A surface that mixes exposed hydrophobic side chains with polar and charged ones poses a double problem: a binder must cover the greasy parts closely without stranding the polar groups away from water. The largely helical site considered here, on an Immunity protein 30 domain-containing protein from Capnocytophaga, was such a surface, and the binder was a 125-residue nanobody. All structures and outcomes below were computed, and none was measured.

Target sequence: MIEKDYLKRQIDLFFEELTALLSKKPAKEEQLKYLDYLAEKYTPHTLTYFINTPTETILLAYKNSEDTLEIISELLFFFDDKTTLQKTADIIKYLNRSSKEYSFRRNTHLQELIHKLQ

Starting nanobody: EVQLVESGGGLVQPGGSLTLSCAASGFTVSSNAMAWYRQAPGKKRELVAGIFTDGSLYYMDSVKGRFTISRDNAKNSVYLQMNSLRAEDTAVYYCATLIGRGLVVSGSSSGLQLWGQGTLVTVSS

Backbone model:
Amino acid sequence: MIEKDYLKRQIDLFFEELTALLSKKPAKEEQLKYLDYLAEKYTPHTLTYFINTPTETILLAYKNSEDTLEIISELLFFFDDKTTLQKTADIIKYLNRSSKEYSFRRNTHLQELIHKLQ
Amino acid sequence: EVQLVESGGGLVQPGGSLTLSCAASGFTVSSNAMAWYRQAPGKKRELVAGIFTDGSLYYMDSVKGRFTISRDNAKNSVYLQMNSLRAEDTAVYYCATLIGRGLVVSGSSSGLQLWGQGTLVTVSS
């Protein structure tokens, strides 16, 4: 526990980079390039892999790595197609069931996704 | 310019009450999820209460029944009514939002988290 407090977690570094991306507000092509960069830096796969891989396969592969699922959900949240919206919502629902801590951000995102899917 | 300004903090006796206010500018509170967090000295900032766009509410367990979050869309403000205050409620209270993320369908604009400067609540005899 104490050693964990001294080490900067990969998810914390991910959120720092995501915040920088959102602050710069780059054009869509540059944004997509940066999202791909983040996927390859913080997960074992490309963004395209997660978009095209069935949600149940992703959940099974990362059931013991909630931080990775969180990262995937944040990256997929940038996409508007109904299939990806549903995938993102399903990952967040899983995280809400499995996580011991309530996340205001995750629950805000889920509410938005449910609205868009109606 | 997006801004959150908290007010209403002060010194209060155990069992007392306070109302915190959060005035928002640069965006509408009715269209954004809003939250109150607090940070006691030497502790991590913790989520106290939240109000979602659809009006649904969240409260941390230790404040349920004592605290009420609300919003006034006409005044573009969020409030935290704190009753039956205890010493452990002593903290700096912050208003927060996830601006831009809830309004962006394409995912191309800001999802910045915005915090106010905070307002100090001290519960002491």

Numbering ran sequentially along each chain, without an antibody scheme. At the start, the binder's A33, A35, L47 and F52 surrounded target F104, while CDR2 hydrogen-bonded to target Q111 and CDR3 reached target T19, F77, R105 and T108. Each mutant was built on and compared with the template, meaning the best design so far.

The first mutant, A35E/F52Y, changed A35 in CDR1, which lay against target F104, and F52 in CDR2, which covered target F104, N107, T108 and Q111. The pair was predicted to leave the nanobody binding far less tightly. No reliable pose emerged. Burying a carboxylate beside a phenyl ring was a plausible cost, though the added hydroxyl could also have interfered.

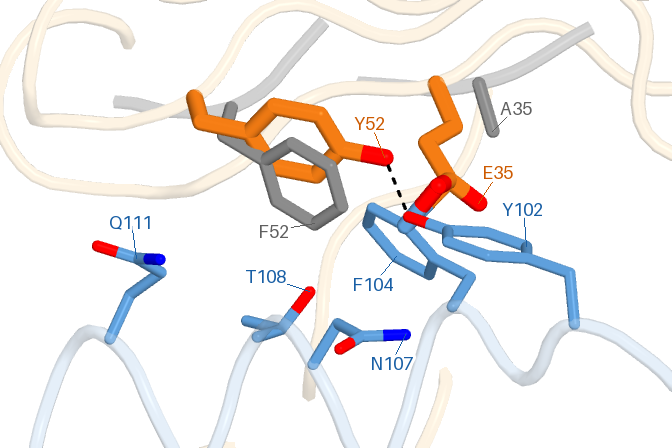
A35E/F52Y with target Y102, F104, N107, T108 and Q111, showing old side chains in gray, new ones in orange and target residues in blue. These views use one predicted model apiece and draw its polar contacts as dashes; the text goes by what most predictions agree on, which may be fewer bonds.

L98K/S108R put two positive charges into CDR3, where L98 had rested on target R105 and T108 and S108 had no lasting contact. Following these mutations, modelled binding was far worse than the template's. The complex could not be placed with confidence, perhaps because lysine brought a like charge up to target R105.

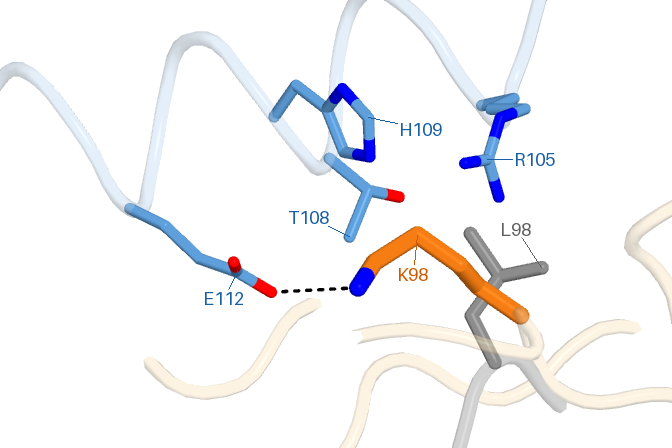
L98K with target R105, T108, H109 and E112.

S106K replaced a CDR3 serine that had no regular partner on the target. Here the mutation kept predicted binding about steady, and it was not retained. The lysine found no partner either, suggesting that this position faced solvent.

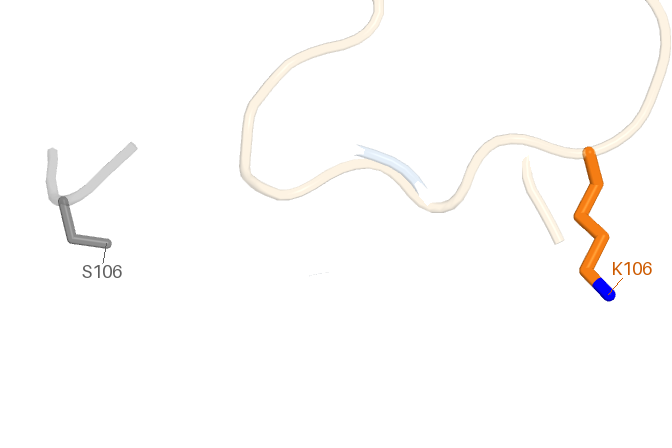
S106K, with the old binder laid onto the new pose and no target residue near enough to draw.

D54N/L98V altered D54 in CDR2, which touched and hydrogen-bonded to target Q111, and L98, the neighbour of target R105 and T108. When assessed, this mutant outperformed the template in the prediction and replaced it. N54 only grazed target Q111, but V98 kept the leucine's partners and added target F104, while binder R101 gained contacts with target F77 and F78. The compact, branched valine may have fitted better, although removing the aspartate's charge could also have helped.

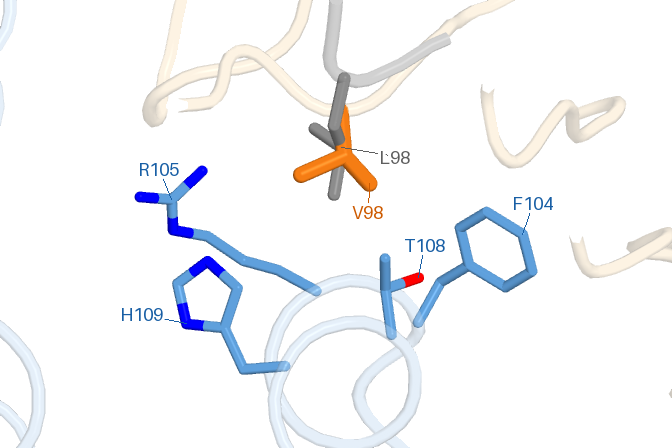
L98V with target F104, R105, T108 and H109.

G100K gave a side chain to a CDR3 glycine that had just brushed target L22. The mutant's predicted affinity rose above the template's, and it became the new template. K100 itself still only brushed that leucine, but binder I99 now leaned on it and binder G102 formed a backbone-to-backbone hydrogen bond with it. Binder N54 also bonded to target Q111, while R101 let go of target F77 and D80. Replacing a flexible glycine probably favored a different loop conformation, so that the benefit came through its neighbours.

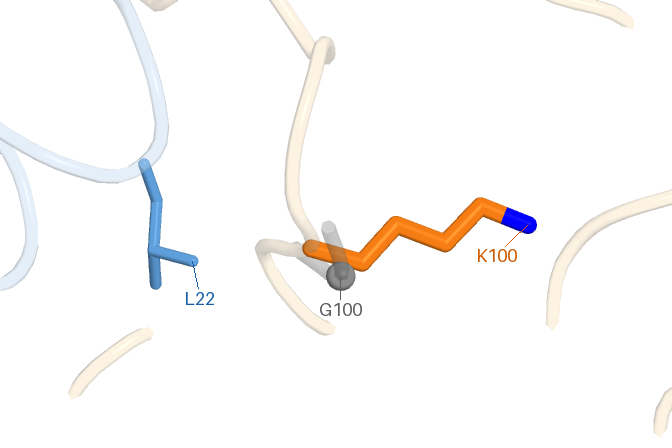
G100K with target L22.

K100R/G102S changed that lysine, at the fringe of target L22, and the glycine bonded to the same residue's backbone. The pair was expected to leave the nanobody bound less tightly. R100 formed a salt bridge with target E112, and binder R101 another with target D80, but S102 and I99 both lost their hold on target L22. The new ion pairs apparently did not repay that loss.

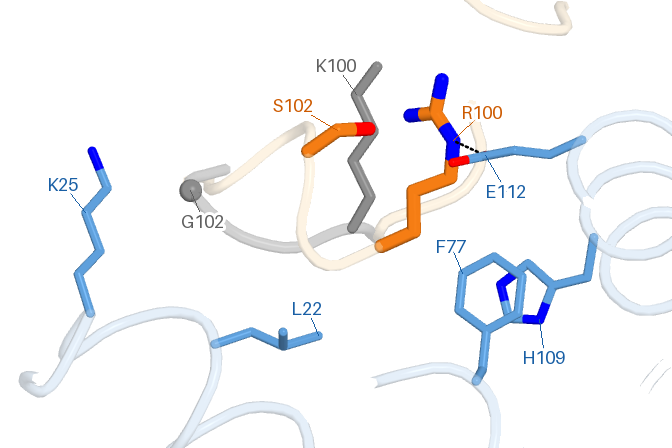
K100R/G102S with target L22, K25, F77, H109 and E112.

L112F enlarged a CDR3 leucine that sat among target F15, L18, E74 and R105 and bonded through its backbone to the arginine. After this mutation, the target was predicted to be bound far worse. F112 touched target F15, L18, T19, L22 and R105, but binder I99 and G102 lost their backbone hydrogen bonds to target R105 and L22, and binder V105 left target T19. The larger ring likely pushed the loop out of place.

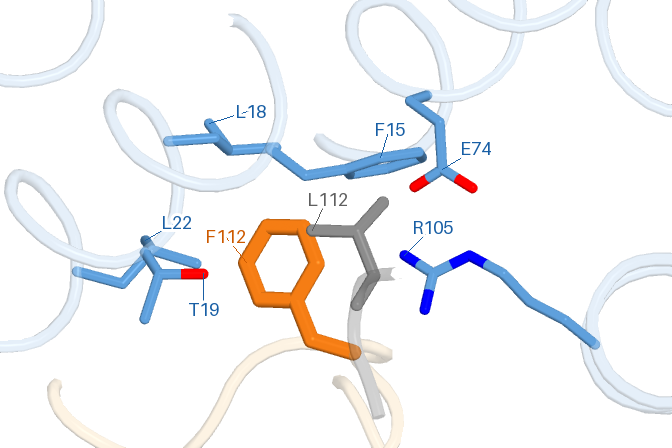
L112F with target F15, L18, T19, L22, E74 and R105.

G50L/Y58F altered two CDR2 residues: G50, which skimmed target F104, and Y58, which lay against target Y102. Here the mutations sharply lowered computed binding. With no dependable pose, the cause could only be inferred: glycine may have left room for target F104 that leucine filled.

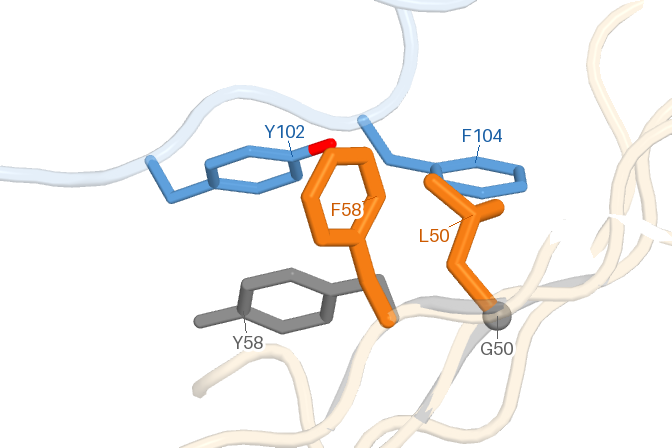
G50L/Y58F laid onto the earlier design's pose, with target Y102 and F104.

Y58F/K100F combined the same change beside target Y102 with a ring in place of the lysine near target L22. On assessment, the modelled binder fell far short of the template. F58 kept its partner, but F100 settled against target F77, T108, H109 and E112, and the pose shifted. Binder V98 and I99 lost contacts with target R105, and I99 also left target L22. The ring at position 100 may have drawn CDR3 away, though the missing tyrosine hydroxyl could not be cleared of blame.

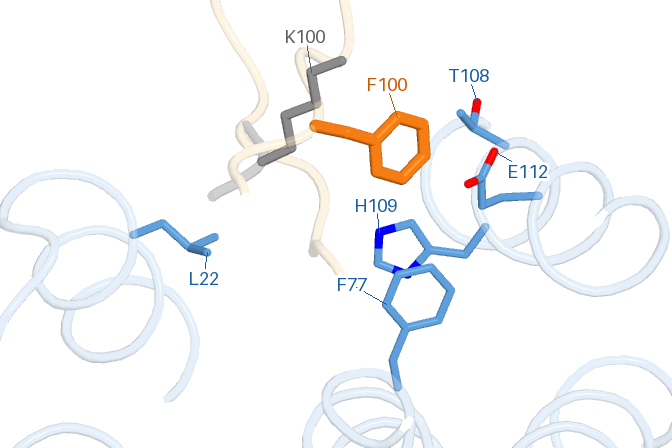
K100F with target L22, F77, T108, H109 and E112.

A33L/L112I changed A33 in CDR1, which met target F104 and T108, and the leucine seated among target F15, L18, E74 and R105. The mutant's expected affinity sank far below the template's. No trustworthy complex was obtained. Leucine may have overfilled the alanine's space, or isoleucine's branch near the backbone may have disturbed CDR3.

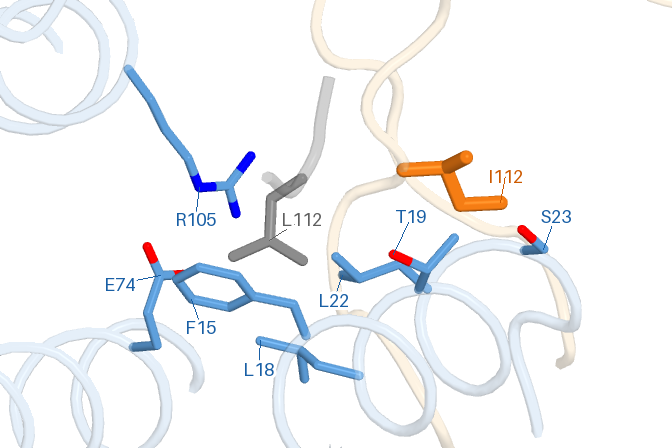
L112I laid onto the earlier design's pose, with target F15, L18, T19, L22, S23, E74 and R105.

A33T/S56Y replaced the alanine beside target F104 and T108 and a CDR2 serine that hydrogen-bonded to target Q111. In the prediction, these left the nanobody binding much less tightly. T33 kept both partners and added a hydrogen bond to target T108, but Y56 made no stable contact, and CDR3 lost contacts with target L22 and E74. Either the lost serine bond or crowding by threonine could have been responsible.

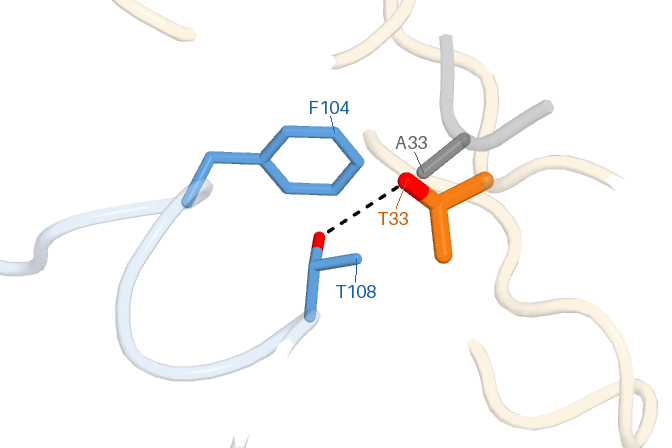
A33T with target F104 and T108.

S109N/Q113M changed two CDR3 residues at the rim, S109 glancing off target T19 and Q113 off target F104. Following these mutations, the target was predicted to be bound better, and both were carried into the template. N109 remained at the edge of target T19, and M113 lightly touched target F104 and R105. Methionine may have suited the aromatic neighbour, but such faint contacts did not explain the gain.

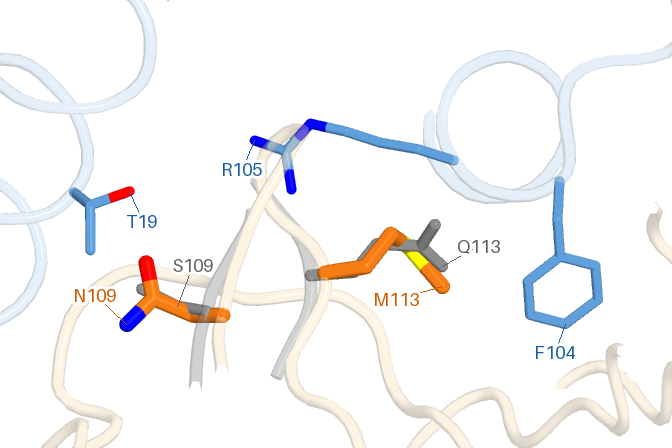
S109N/Q113M with target T19, F104 and R105.

V105S put a small polar residue in place of the CDR3 valine resting on target T19. Here the mutation greatly lowered predicted binding. Serine held no steady contact, binder G102 lost its bond to target L22, and binder L112 traded target E74 for T19. The valine's modest nonpolar contact seemed to brace much of the loop.

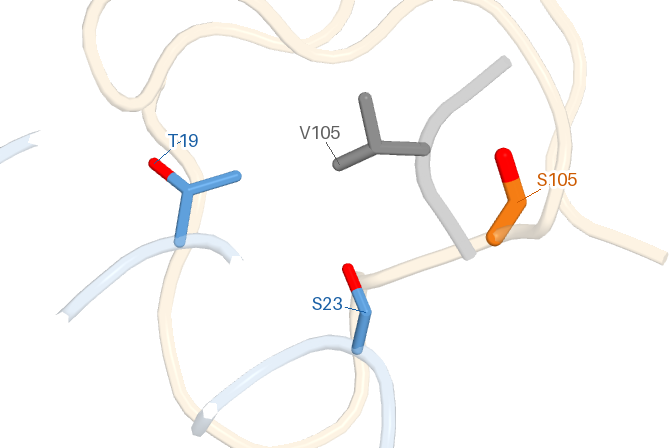
V105S with target T19 and S23.

V105N/L112F changed both the valine on target T19 and the leucine among target F15, L18, E74 and R105. Once modelled, the binder underperformed the template by a wide margin. N105 had no lasting partner, F112 lacked the leucine's contacts with target L18 and E74, and binder I99 and G102 released target L22. This fitted the single mutants, which suggested that both positions helped to seat CDR3.

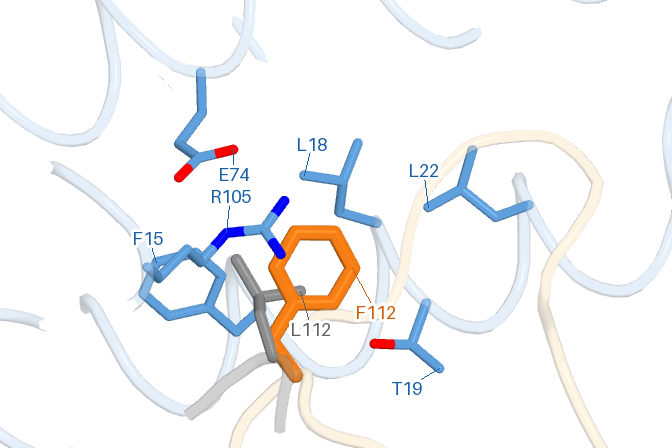
L112F with target F15, L18, T19, L22, E74 and R105.

I99P replaced the CDR3 isoleucine whose side chain met target L22 and whose backbone bonded to target R105. The mutant's computed affinity dropped below the template's. Proline only grazed the arginine, binder G102 and V105 lost their partners, and binder R101 returned to target F77 and D80. Proline restricts the backbone and has little reach, so it probably could fill neither of the isoleucine's roles.

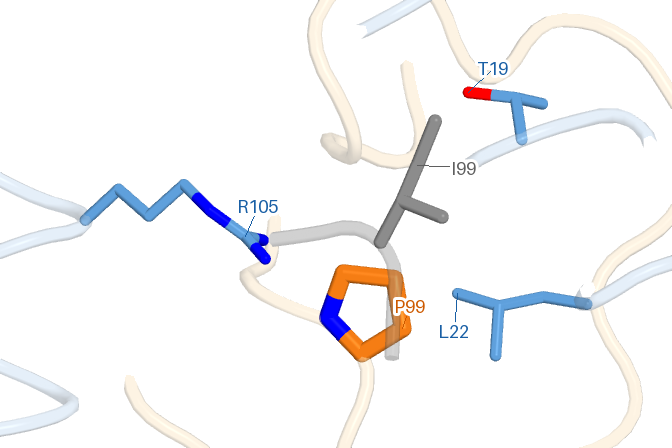
I99P with target T19, L22 and R105.

M34L/R101Y altered M34 in CDR1, in marginal contact with target F104, and R101 in CDR3, which hydrogen-bonded to target Q31. The pair was predicted to leave the nanobody binding less tightly. L34 stayed marginal, while Y101 lay against target L22 and K25 without the bond to Q31. That packing was apparently a poor substitute for arginine's long polar reach.

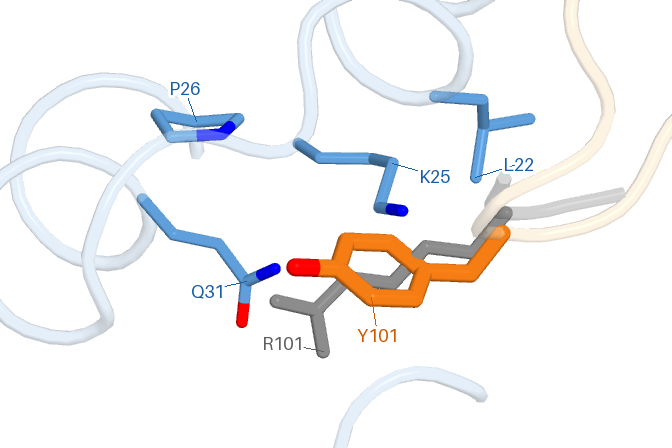
R101Y with target L22, K25, P26 and Q31.

R101Y alone replaced the same arginine, the partner of target Q31, with binder M34 intact. After this mutation, modelled binding was far worse than the template's. Tyrosine again met target L22 and K25, and also bonded to the backbone of target P26. This isolated the arginine's replacement as costly, although the contacts did not show why the loss was milder alongside M34L.

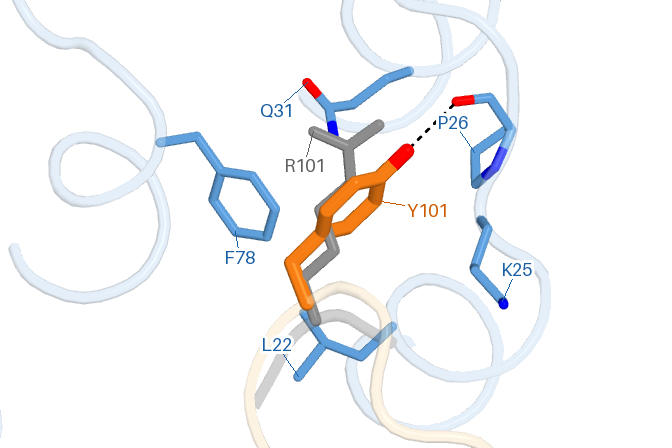
R101Y with target L22, K25, P26, Q31 and F78.

A33S added a hydroxyl to the alanine lying against target F104 and T108. The mutant's predicted affinity stayed about level with the template's, and alanine was retained. Serine kept both contacts and hydrogen-bonded to target T108. The new bond may only have repaid the cost of taking the hydroxyl out of water.

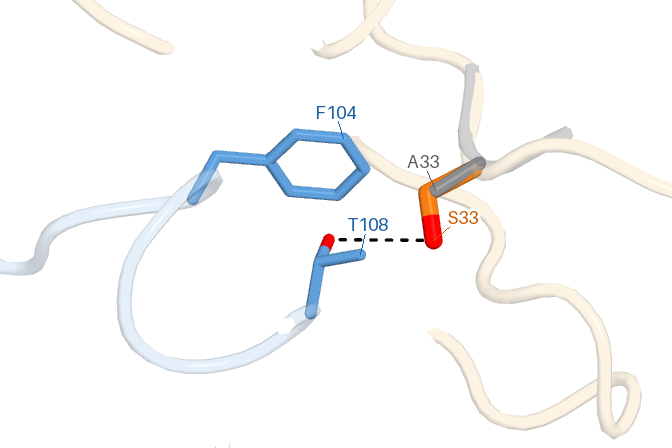
A33S with target F104 and T108.

The best design overall carried D54N/L98V/G100K/S109N/Q113M. Its predicted binding was far better than that of the start, and its interface was modelled with confidence.

Final nanobody: EVQLVESGGGLVQPGGSLTLSCAASGFTVSSNAMAWYRQAPGKKRELVAGIFTNGSLYYMDSVKGRFTISRDNAKNSVYLQMNSLRAEDTAVYYCATVIKRGLVVSGSNSGLMLWGQGTLVTVSS

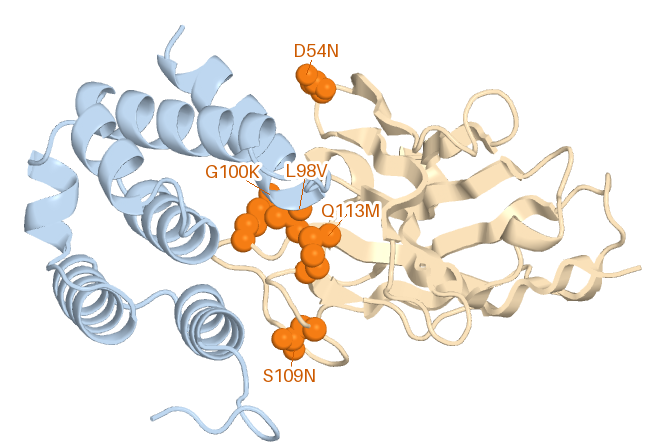
The whole final complex, with the target pale blue, the binder pale orange and side chains that differ from the start as orange spheres.

Taken together, the predictions favored a binder that held two neighbouring patches. Around target Y102, F104 and T108, they favored small residues at binder positions 33, 35 and 50, bordered by the nonpolar L47 and V98 and the aromatic F52 and Y58, with N54 and S56 offering hydrogen bonds to target Q111. Mutants that added bulk or charge here fared badly, although each carried more than one mutation.

Along the target helix bearing F15, L18, T19 and L22, the predictions favored aliphatic side chains at binder I99, V105 and L112, with backbone hydrogen bonds from I99 and L112 to target R105 and from G102 to target L22. They also favored lysine over glycine at binder position 100, arginine at 101 to reach target Q31, and N109 with M113 at the rim. The changes to avoid were an aromatic ring at binder position 101 or 112, a polar residue at 105, proline at 99, and any new contact gained at the cost of CDR3's hold on target L22.